# Mutating a nanobody against a bacterial lipoyl-binding domain

Our target was a bacterial lipoyl-binding domain-containing protein: MSEQIELQTSGNMWKVLVKVGDTVTQGQDLFIMEVMKMEVPHQAGISGTVVEVNVKEGEEGLDAGMIAIVIE

Our starting nanobody, numbered sequentially along its chain, was: QVQLQESGGGLVQAGGSLRLSCAASGSNSTIYIMGWYRQAPGKEREFVATINLPGNTNYADSVKGRFTISRDNAKNTVYLQMNSLKPEDTAVYYCAVVVLYNGSFSDLQEYWGQGTQVTVSS

In silico complex, binder last:
Amino acid sequence: MSEQIELQTSGNMWKVLVKVGDTVTQGQDLFIMEVMKMEVPHQAGISGTVVEVNVKEGEEGLDAGMIAIVIE
Amino acid sequence: QVQLQESGGGLVQAGGSLRLSCAASGSNSTIYIMGWYRQAPGKEREFVATINLPGNTNYADSVKGRFTISRDNAKNTVYLQMNSLKPEDTAVYYCAVVVLYNGSFSDLQEYWGQGTQVTVSS
């Protein structure tokens, strides 16, 4: 089972909390975006292993719909 | 689908006050962030103020001390109290929200209002 975590809003990437190879659990924060000047965490929908991280801390102007993290 | 209706705009003399309101309707989902942006003619839209569900606020430097954002969660309404208005505050003011579906940061959506004009005369 896999999940592709796409950005739900546009905004800036404030923190990335995982790296490729990490084991995560359902509901675990994966990254925190700055949206409308507020912190908005994005969470894993499933448990698994992070196999892709396509965002980095400090990236600005990110668009909704981009695939940020893949969990397998 | 959430719909946003701004109100409270108008013409006011410099030094005066206005209170903007933005009511959100059409969803039983949690409205996590509510905020205001503005756009003057020929300029890019700029951030004014935001407030999140716990009550934390942020303001643009240009409005700190003069504007106060607040929200009424029972009415799903955000307010912007604008005091000590200057001609430079003249703009269309837009309400924006971020909604959490199912109370989840895994399922969110951003919505924007149509805008309300604020004109501050000297």

All structures and binding changes here were predicted by computer, and none was measured in the lab.

## S106T

We began in the nanobody's CDR3, where Ser106 hydrogen-bonded to the backbone of target Gln43. After S106T, the predicted affinity was about the same, so the starting design remained the current lead. Threonine touched Gln43 without the hydrogen bond, perhaps an even trade.

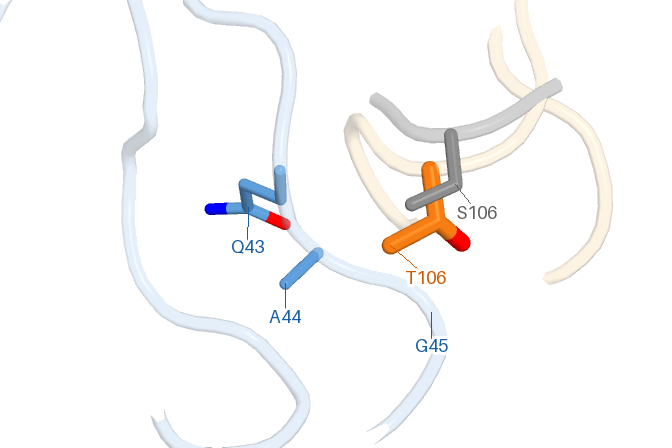
S106T near target Gln43, Ala44 and Gly45, with the old side chain gray, the new one orange and target residues blue. Each close-up shows one of several predicted models, with close polar atoms joined by dashes; the text follows the consensus of the predictions, so the two can differ.

## A96M

Ala96, at the base of CDR3, lay against target Met36. Carrying A96M, the nanobody was predicted to bind like the current lead. Methionine kept that contact while its neighbors adjusted: the binder's Phe47 reached Met36, but Ile33 lost touch with it and Thr50 lost its hydrogen bond there. Gains and losses apparently canceled.

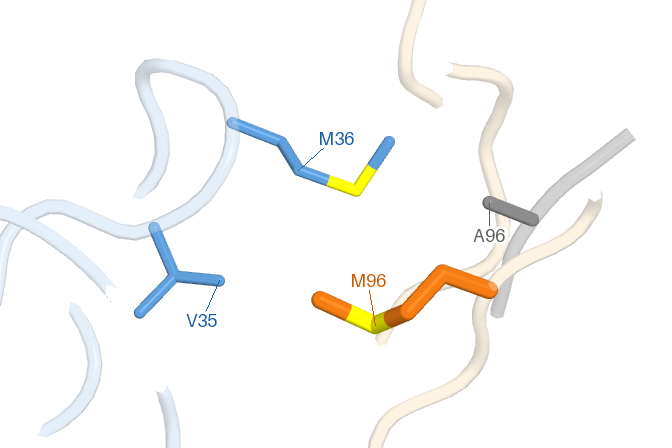
A96M near target Val35 and Met36.

## I33F

In CDR1, Ile33 touched target Met36 and Met38. For the I33F mutant, the modelled interface bound worse. No reliable binding arrangement emerged, so we could only infer that a rigid ring suited these methionines less well than a compact aliphatic side chain.

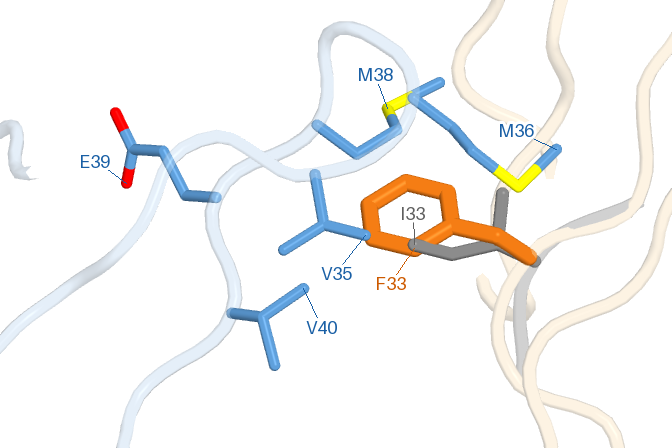
I33F overlaid on the earlier pose, near target Met36 and Met38.

## V97F/L108I

Both positions were in CDR3: Val97 grazed target Met36, and Leu108 rested against Gln8 and Thr9. The V97F/L108I change was predicted to be neutral for binding. Phe97 made no consistent target contact, and Ile108 kept leucine's partners, suggesting that little had changed at the interface.

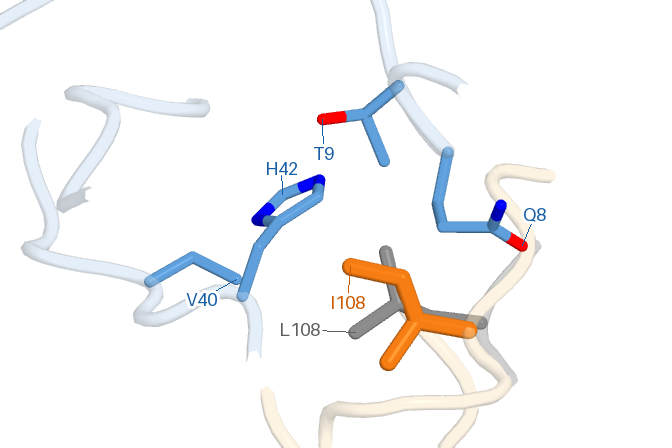
L108I near target Gln8, Thr9, Val40 and His42.

## T50L

Thr50, in CDR2, touched target Met36 and Met38 and hydrogen-bonded to the Met36 backbone. After T50L, the predicted affinity was lower, and the complex could not be modelled reliably. Leucine is larger and lacks a hydroxyl, so either crowding or the missing hydrogen bond could have been responsible.

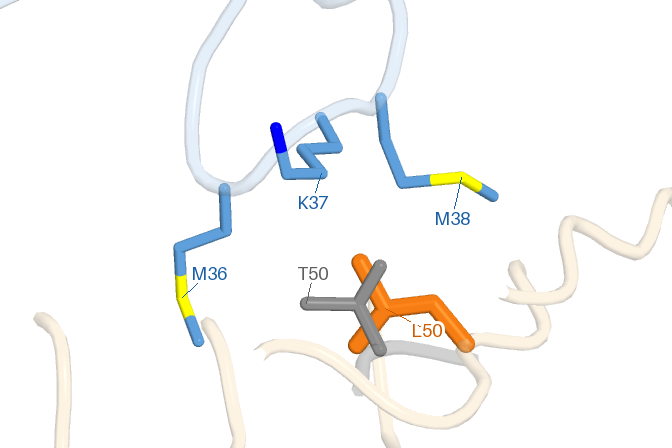
T50L near target Met36, Lys37 and Met38.

## L108E

Next we returned to the binder's Leu108, beside target Gln8 and Thr9. Carrying L108E, the nanobody was expected to bind worse than the current lead. Its placement became uncertain. With target Val40 also nearby, a carboxylate may have paid a price for shedding water in a partly nonpolar spot.

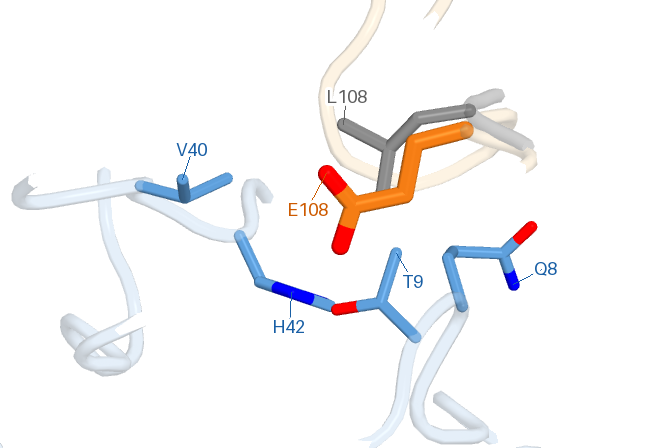
L108E overlaid on the earlier pose, near target Gln8, Thr9, Val40 and His42.

## Q109W

Gln109, in CDR3, had no consistent contact with the target. For the Q109W mutant, the interface was predicted to bind better, and it became the current lead.

Tryptophan lay against target Gln8, while the binder's Leu108 shifted from Gln8 toward His42. The binder's Phe105 also gained a backbone-to-backbone hydrogen bond with target Gln43, although Thr50 lost contact with Met38. The broad indole ring probably added useful surface and helped seat the loop.

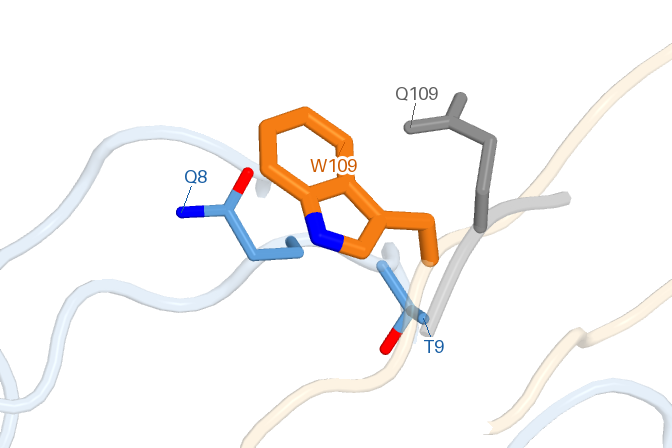
Q109W near target Gln8 and Thr9.

## G35H/F105M

Gly35, in CDR1, only brushed target Met36. Phe105, in CDR3, covered Val40, Pro41 and Gln43. The G35H/F105M change was predicted to hurt binding severely, and no dependable pose emerged. Histidine might have crowded Met36, or flexible methionine might have replaced a flat ring poorly; this mutant could not separate the two.

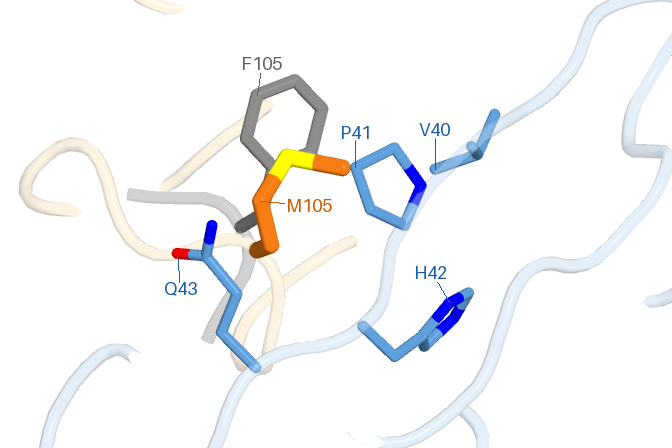
F105M overlaid on the earlier pose, near target Val40, Pro41, His42 and Gln43.

## T50N/L108A

The binder's Thr50 still touched and hydrogen-bonded to target Met36, while Leu108 now lay against Val40 and His42. After T50N/L108A, the predicted affinity was far lower, with no trustworthy arrangement of the complex. Both mutations reduced nonpolar character or bulk at a contact, and either could have contributed.

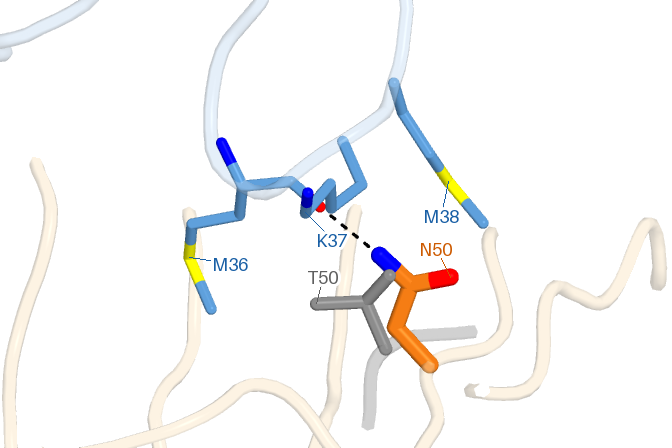
T50N near target Met36, Lys37 and Met38.

## S106T, alongside Trp109

In this background, the binder's Ser106 simply rested against target Gln43. Carrying S106T, the nanobody was predicted to bind like the current lead. Threonine touched Gly45 as well as Gln43, but the position seemed indifferent to an extra methyl group.

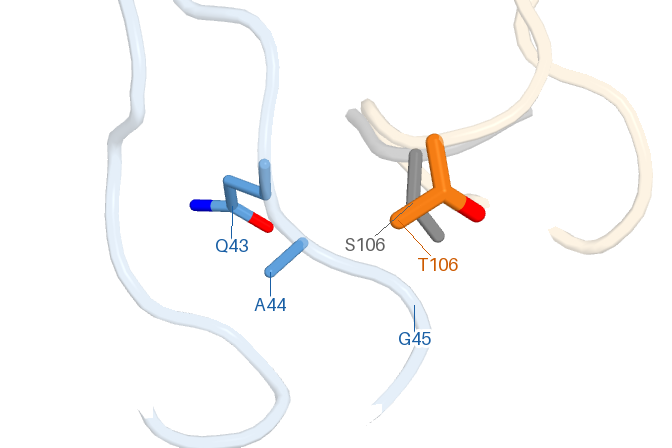
S106T near target Gln43, Ala44 and Gly45.

## A96R/F105H

This mutant altered two CDR3 contacts: Ala96 against target Met36, and Phe105 against Val40, Pro41 and Gln43. For A96R/F105H, the computed interface bound far worse, and the pose was unreliable. A charge beside methionine and a more polar ring over valine and proline were both plausible causes.

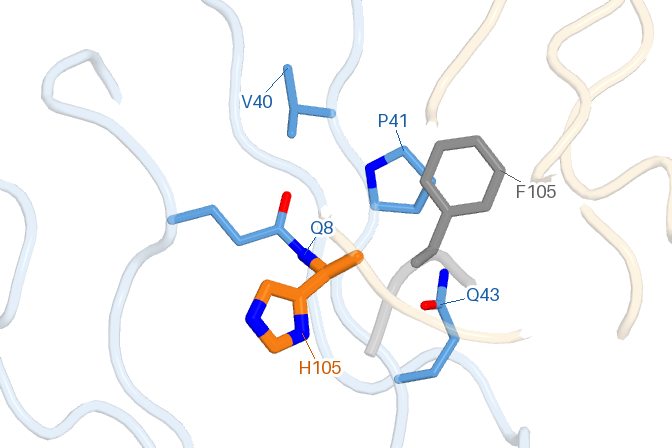
F105H near target Gln8, Val40, Pro41 and Gln43.

## S106Q

Here the binder's Ser106, next to target Gln43, received a longer polar side chain. The S106Q change was predicted to hurt binding.

Glutamine hydrogen-bonded to target Glu3 and the Gln43 backbone, and touched Ile5. However, the binder's Phe105 lost its backbone hydrogen bond, Leu108 left His42, and Tyr37 left Met36, though Val98 gained contact there. Reaching new partners may have pulled the nanobody away from a better fit.

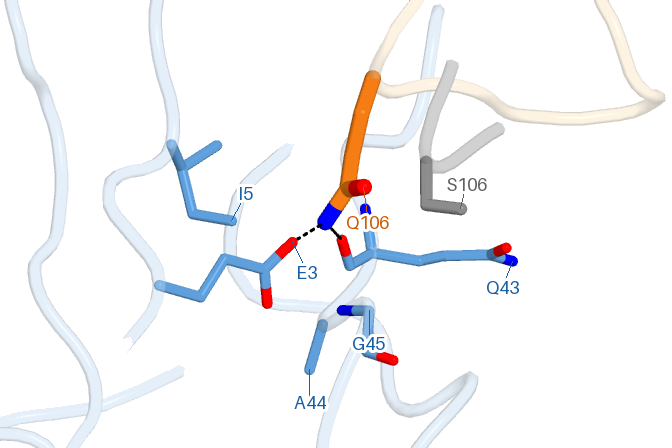
S106Q near target Glu3, Ile5 and Gln43.

## N52V/L108R

Asn52, in CDR2, touched target Met38, and the binder's Leu108 met Val40 and His42. After N52V/L108R, the expected affinity was far lower, and no credible pose remained. Arginine fitted the earlier suspicion that position 108 disliked charge, but Val52 could also have been responsible.

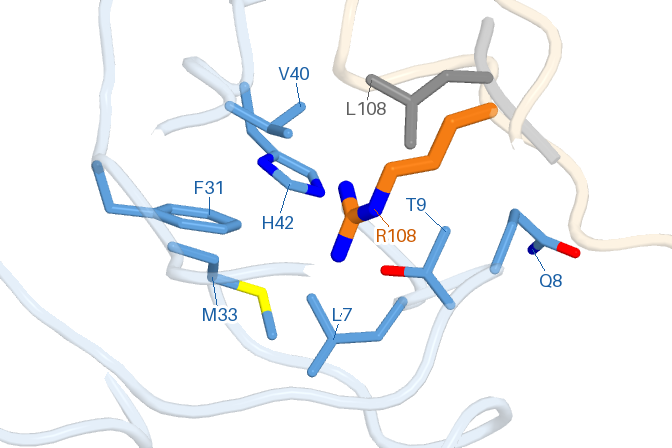
L108R overlaid on the earlier pose, near target Thr9, Val40 and His42.

## N58D/E110Q

Asn58, in CDR2, touched target Lys37 and hydrogen-bonded to its backbone. Glu110, in CDR3, touched Thr9 and hydrogen-bonded to the side chain and backbone of Ser10. Carrying N58D/E110Q, the nanobody was predicted to bind better than the current lead, and replaced it, keeping Trp109.

Asp58 only grazed Lys37, so there was no clear salt bridge to credit. Gln110 kept the Thr9 contact and the Ser10 backbone bond, and added a backbone-to-backbone hydrogen bond with Gln8. The binder's Thr50 also shifted its packing from Met36 to Met38. A neutral amide may have settled more easily against this uncharged target loop, but neither mutation was tried alone.

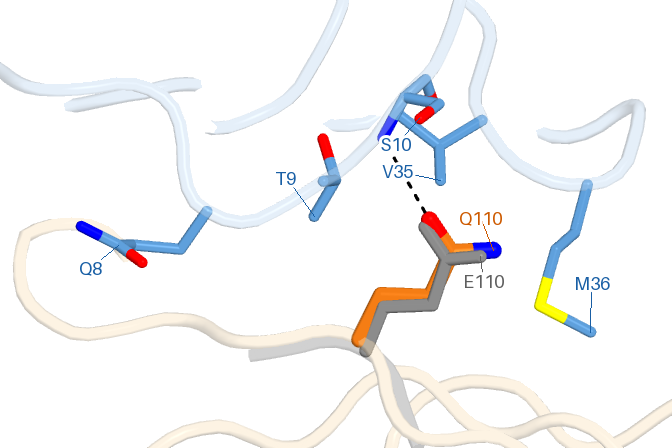
E110Q near target Gln8, Thr9 and Ser10.

## L108V

By now, the binder's Leu108 leaned mainly on target His42. For the L108V mutant, the interface was predicted to bind far better, and this became the current lead.

Valine kept the His42 contact. Elsewhere, the binder's Val98 gained target Val35, and Ser106 released Gln43. These modest changes did not fully explain so large an effect. Perhaps a shorter nonpolar side chain let CDR3 sit closer; isoleucine, tried earlier with V97F, had brought no such predicted gain.

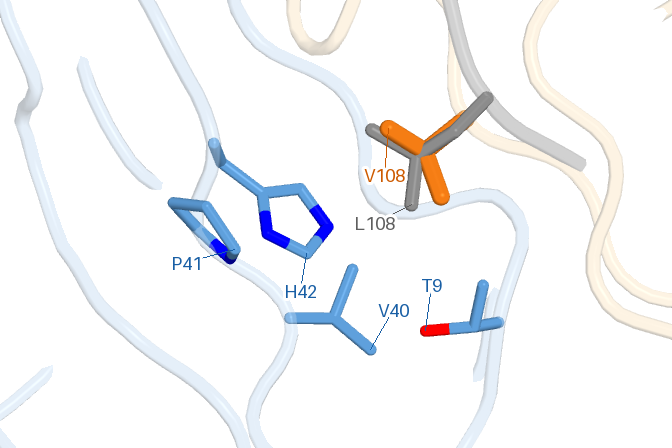
L108V near target Thr9, Val40, Pro41 and His42.

## F105Y

The binder's Phe105 still covered target Val40, Pro41 and Gln43. The F105Y change, which added only a hydroxyl, was predicted to hurt binding. Tyrosine kept Pro41, Gln43 and the backbone hydrogen bond, but lost Val40. The hydroxyl probably nudged the ring off that nonpolar partner.

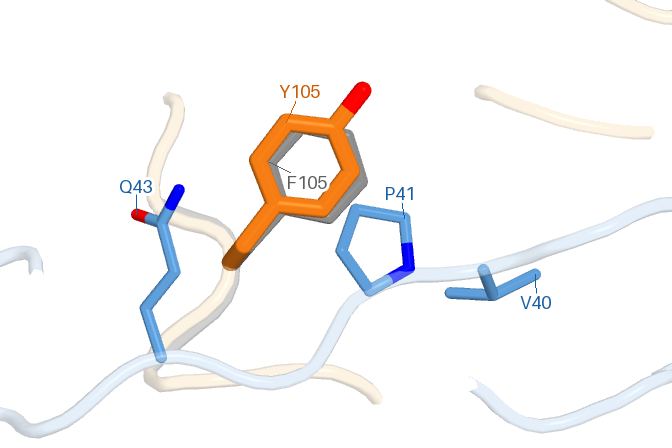
F105Y near target Val40, Pro41 and Gln43.

## G35L/T57A

Gly35 in CDR1 skimmed target Met36, and Thr57 in CDR2 skimmed Met38. After G35L/T57A, the modelled affinity was far lower.

Leu35 pressed against Met36, while the binder's framework Tyr37 lost that contact. Ala57 had no consistent partner, and Val108 gained target Val40. Leucine may have taken up room that Met36 needed, although the second mutation left that uncertain.

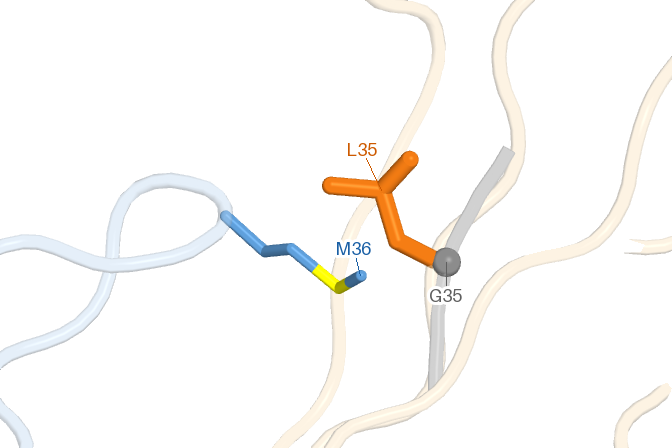
G35L near target Met36.

## N52Y

This time Asn52, the CDR2 neighbor of target Met38, was changed alone. Carrying N52Y, the nanobody was predicted to bind far worse than the current lead. Tyrosine still touched Met38, but over in CDR3, Val98 lost target Val35 and Val108 lost His42. The bulky ring may have acted as a wedge, shifting the whole binder.

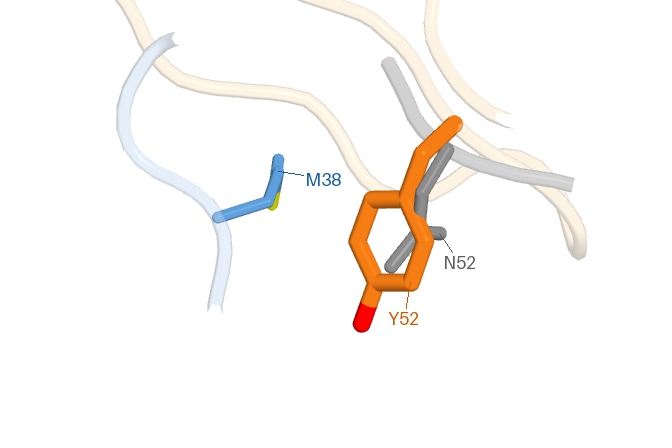
N52Y near target Met38.

## Y32F

Tyr32, in CDR1, lightly touched target Glu39. For the Y32F mutant, the interface was predicted to bind no differently, and the current lead stayed. Phenylalanine only brushed Glu39 and Val40, suggesting that the hydroxyl mattered little at this edge.

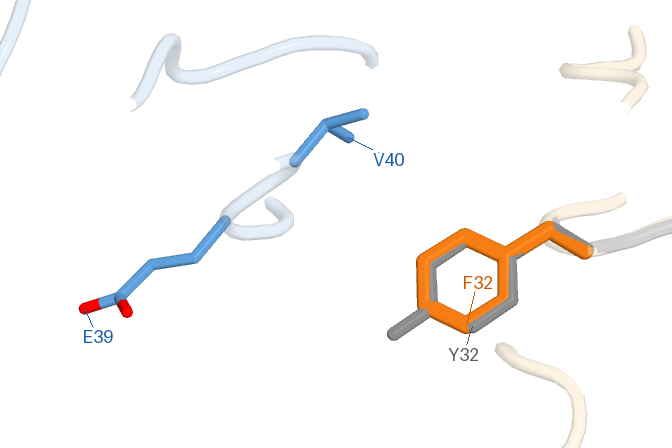
Y32F near target Glu39 and Val40.

## What this target wanted from a binder

The best design carried N58D/L108V/Q109W/E110Q and was predicted to bind far better than the start, with a confidently modelled interface.

Its sequence was: QVQLQESGGGLVQAGGSLRLSCAASGSNSTIYIMGWYRQAPGKEREFVATINLPGNTDYADSVKGRFTISRDNAKNTVYLQMNSLKPEDTAVYYCAVVVLYNGSFSDVWQYWGQGTQVTVSS

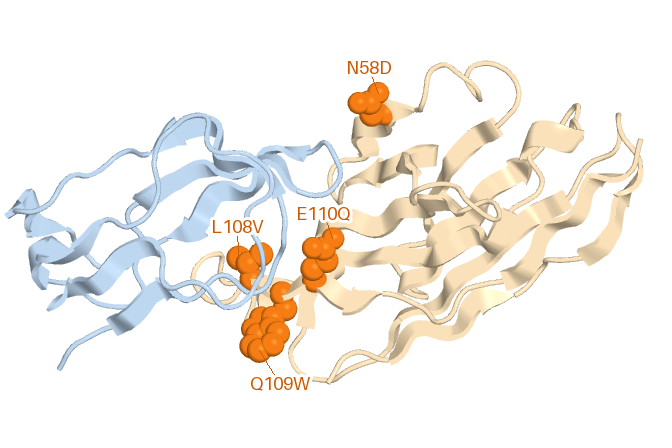
The final complex, with the target pale blue, the binder pale orange and side chains that differ from the start as orange spheres.

The predictions favored a snug, largely nonpolar cradle for the target's Met36 and Met38, built from the binder's Ile33, Tyr37, Thr50, Asn52, Ala96 and Val98. Thr50 supplied a hydrogen bond to the Met36 backbone, and framework Phe47 flanked target Lys37. Methionine was tolerated at binder position 96, but rings at 33 or 52 and leucine at 50 were disfavored. Keeping Gly35 looked prudent, though it was only changed in double mutants.

Along CDR3, the predictions favored phenylalanine at 105 over target Val40, Pro41 and Gln43, a small serine or threonine at 106, a compact valine at 108 against His42, and a broad tryptophan at 109 against Gln8. Gln110 hydrogen-bonded along the target's Gln8 to Ser10 loop, though its predicted benefit could not be separated from that of Asp58.

In CDR3, they argued against a hydroxyl on the ring at 105, a long glutamine at 106 and charge at 108. Throughout, new contacts were best avoided when they displaced the ones already holding the nanobody in place.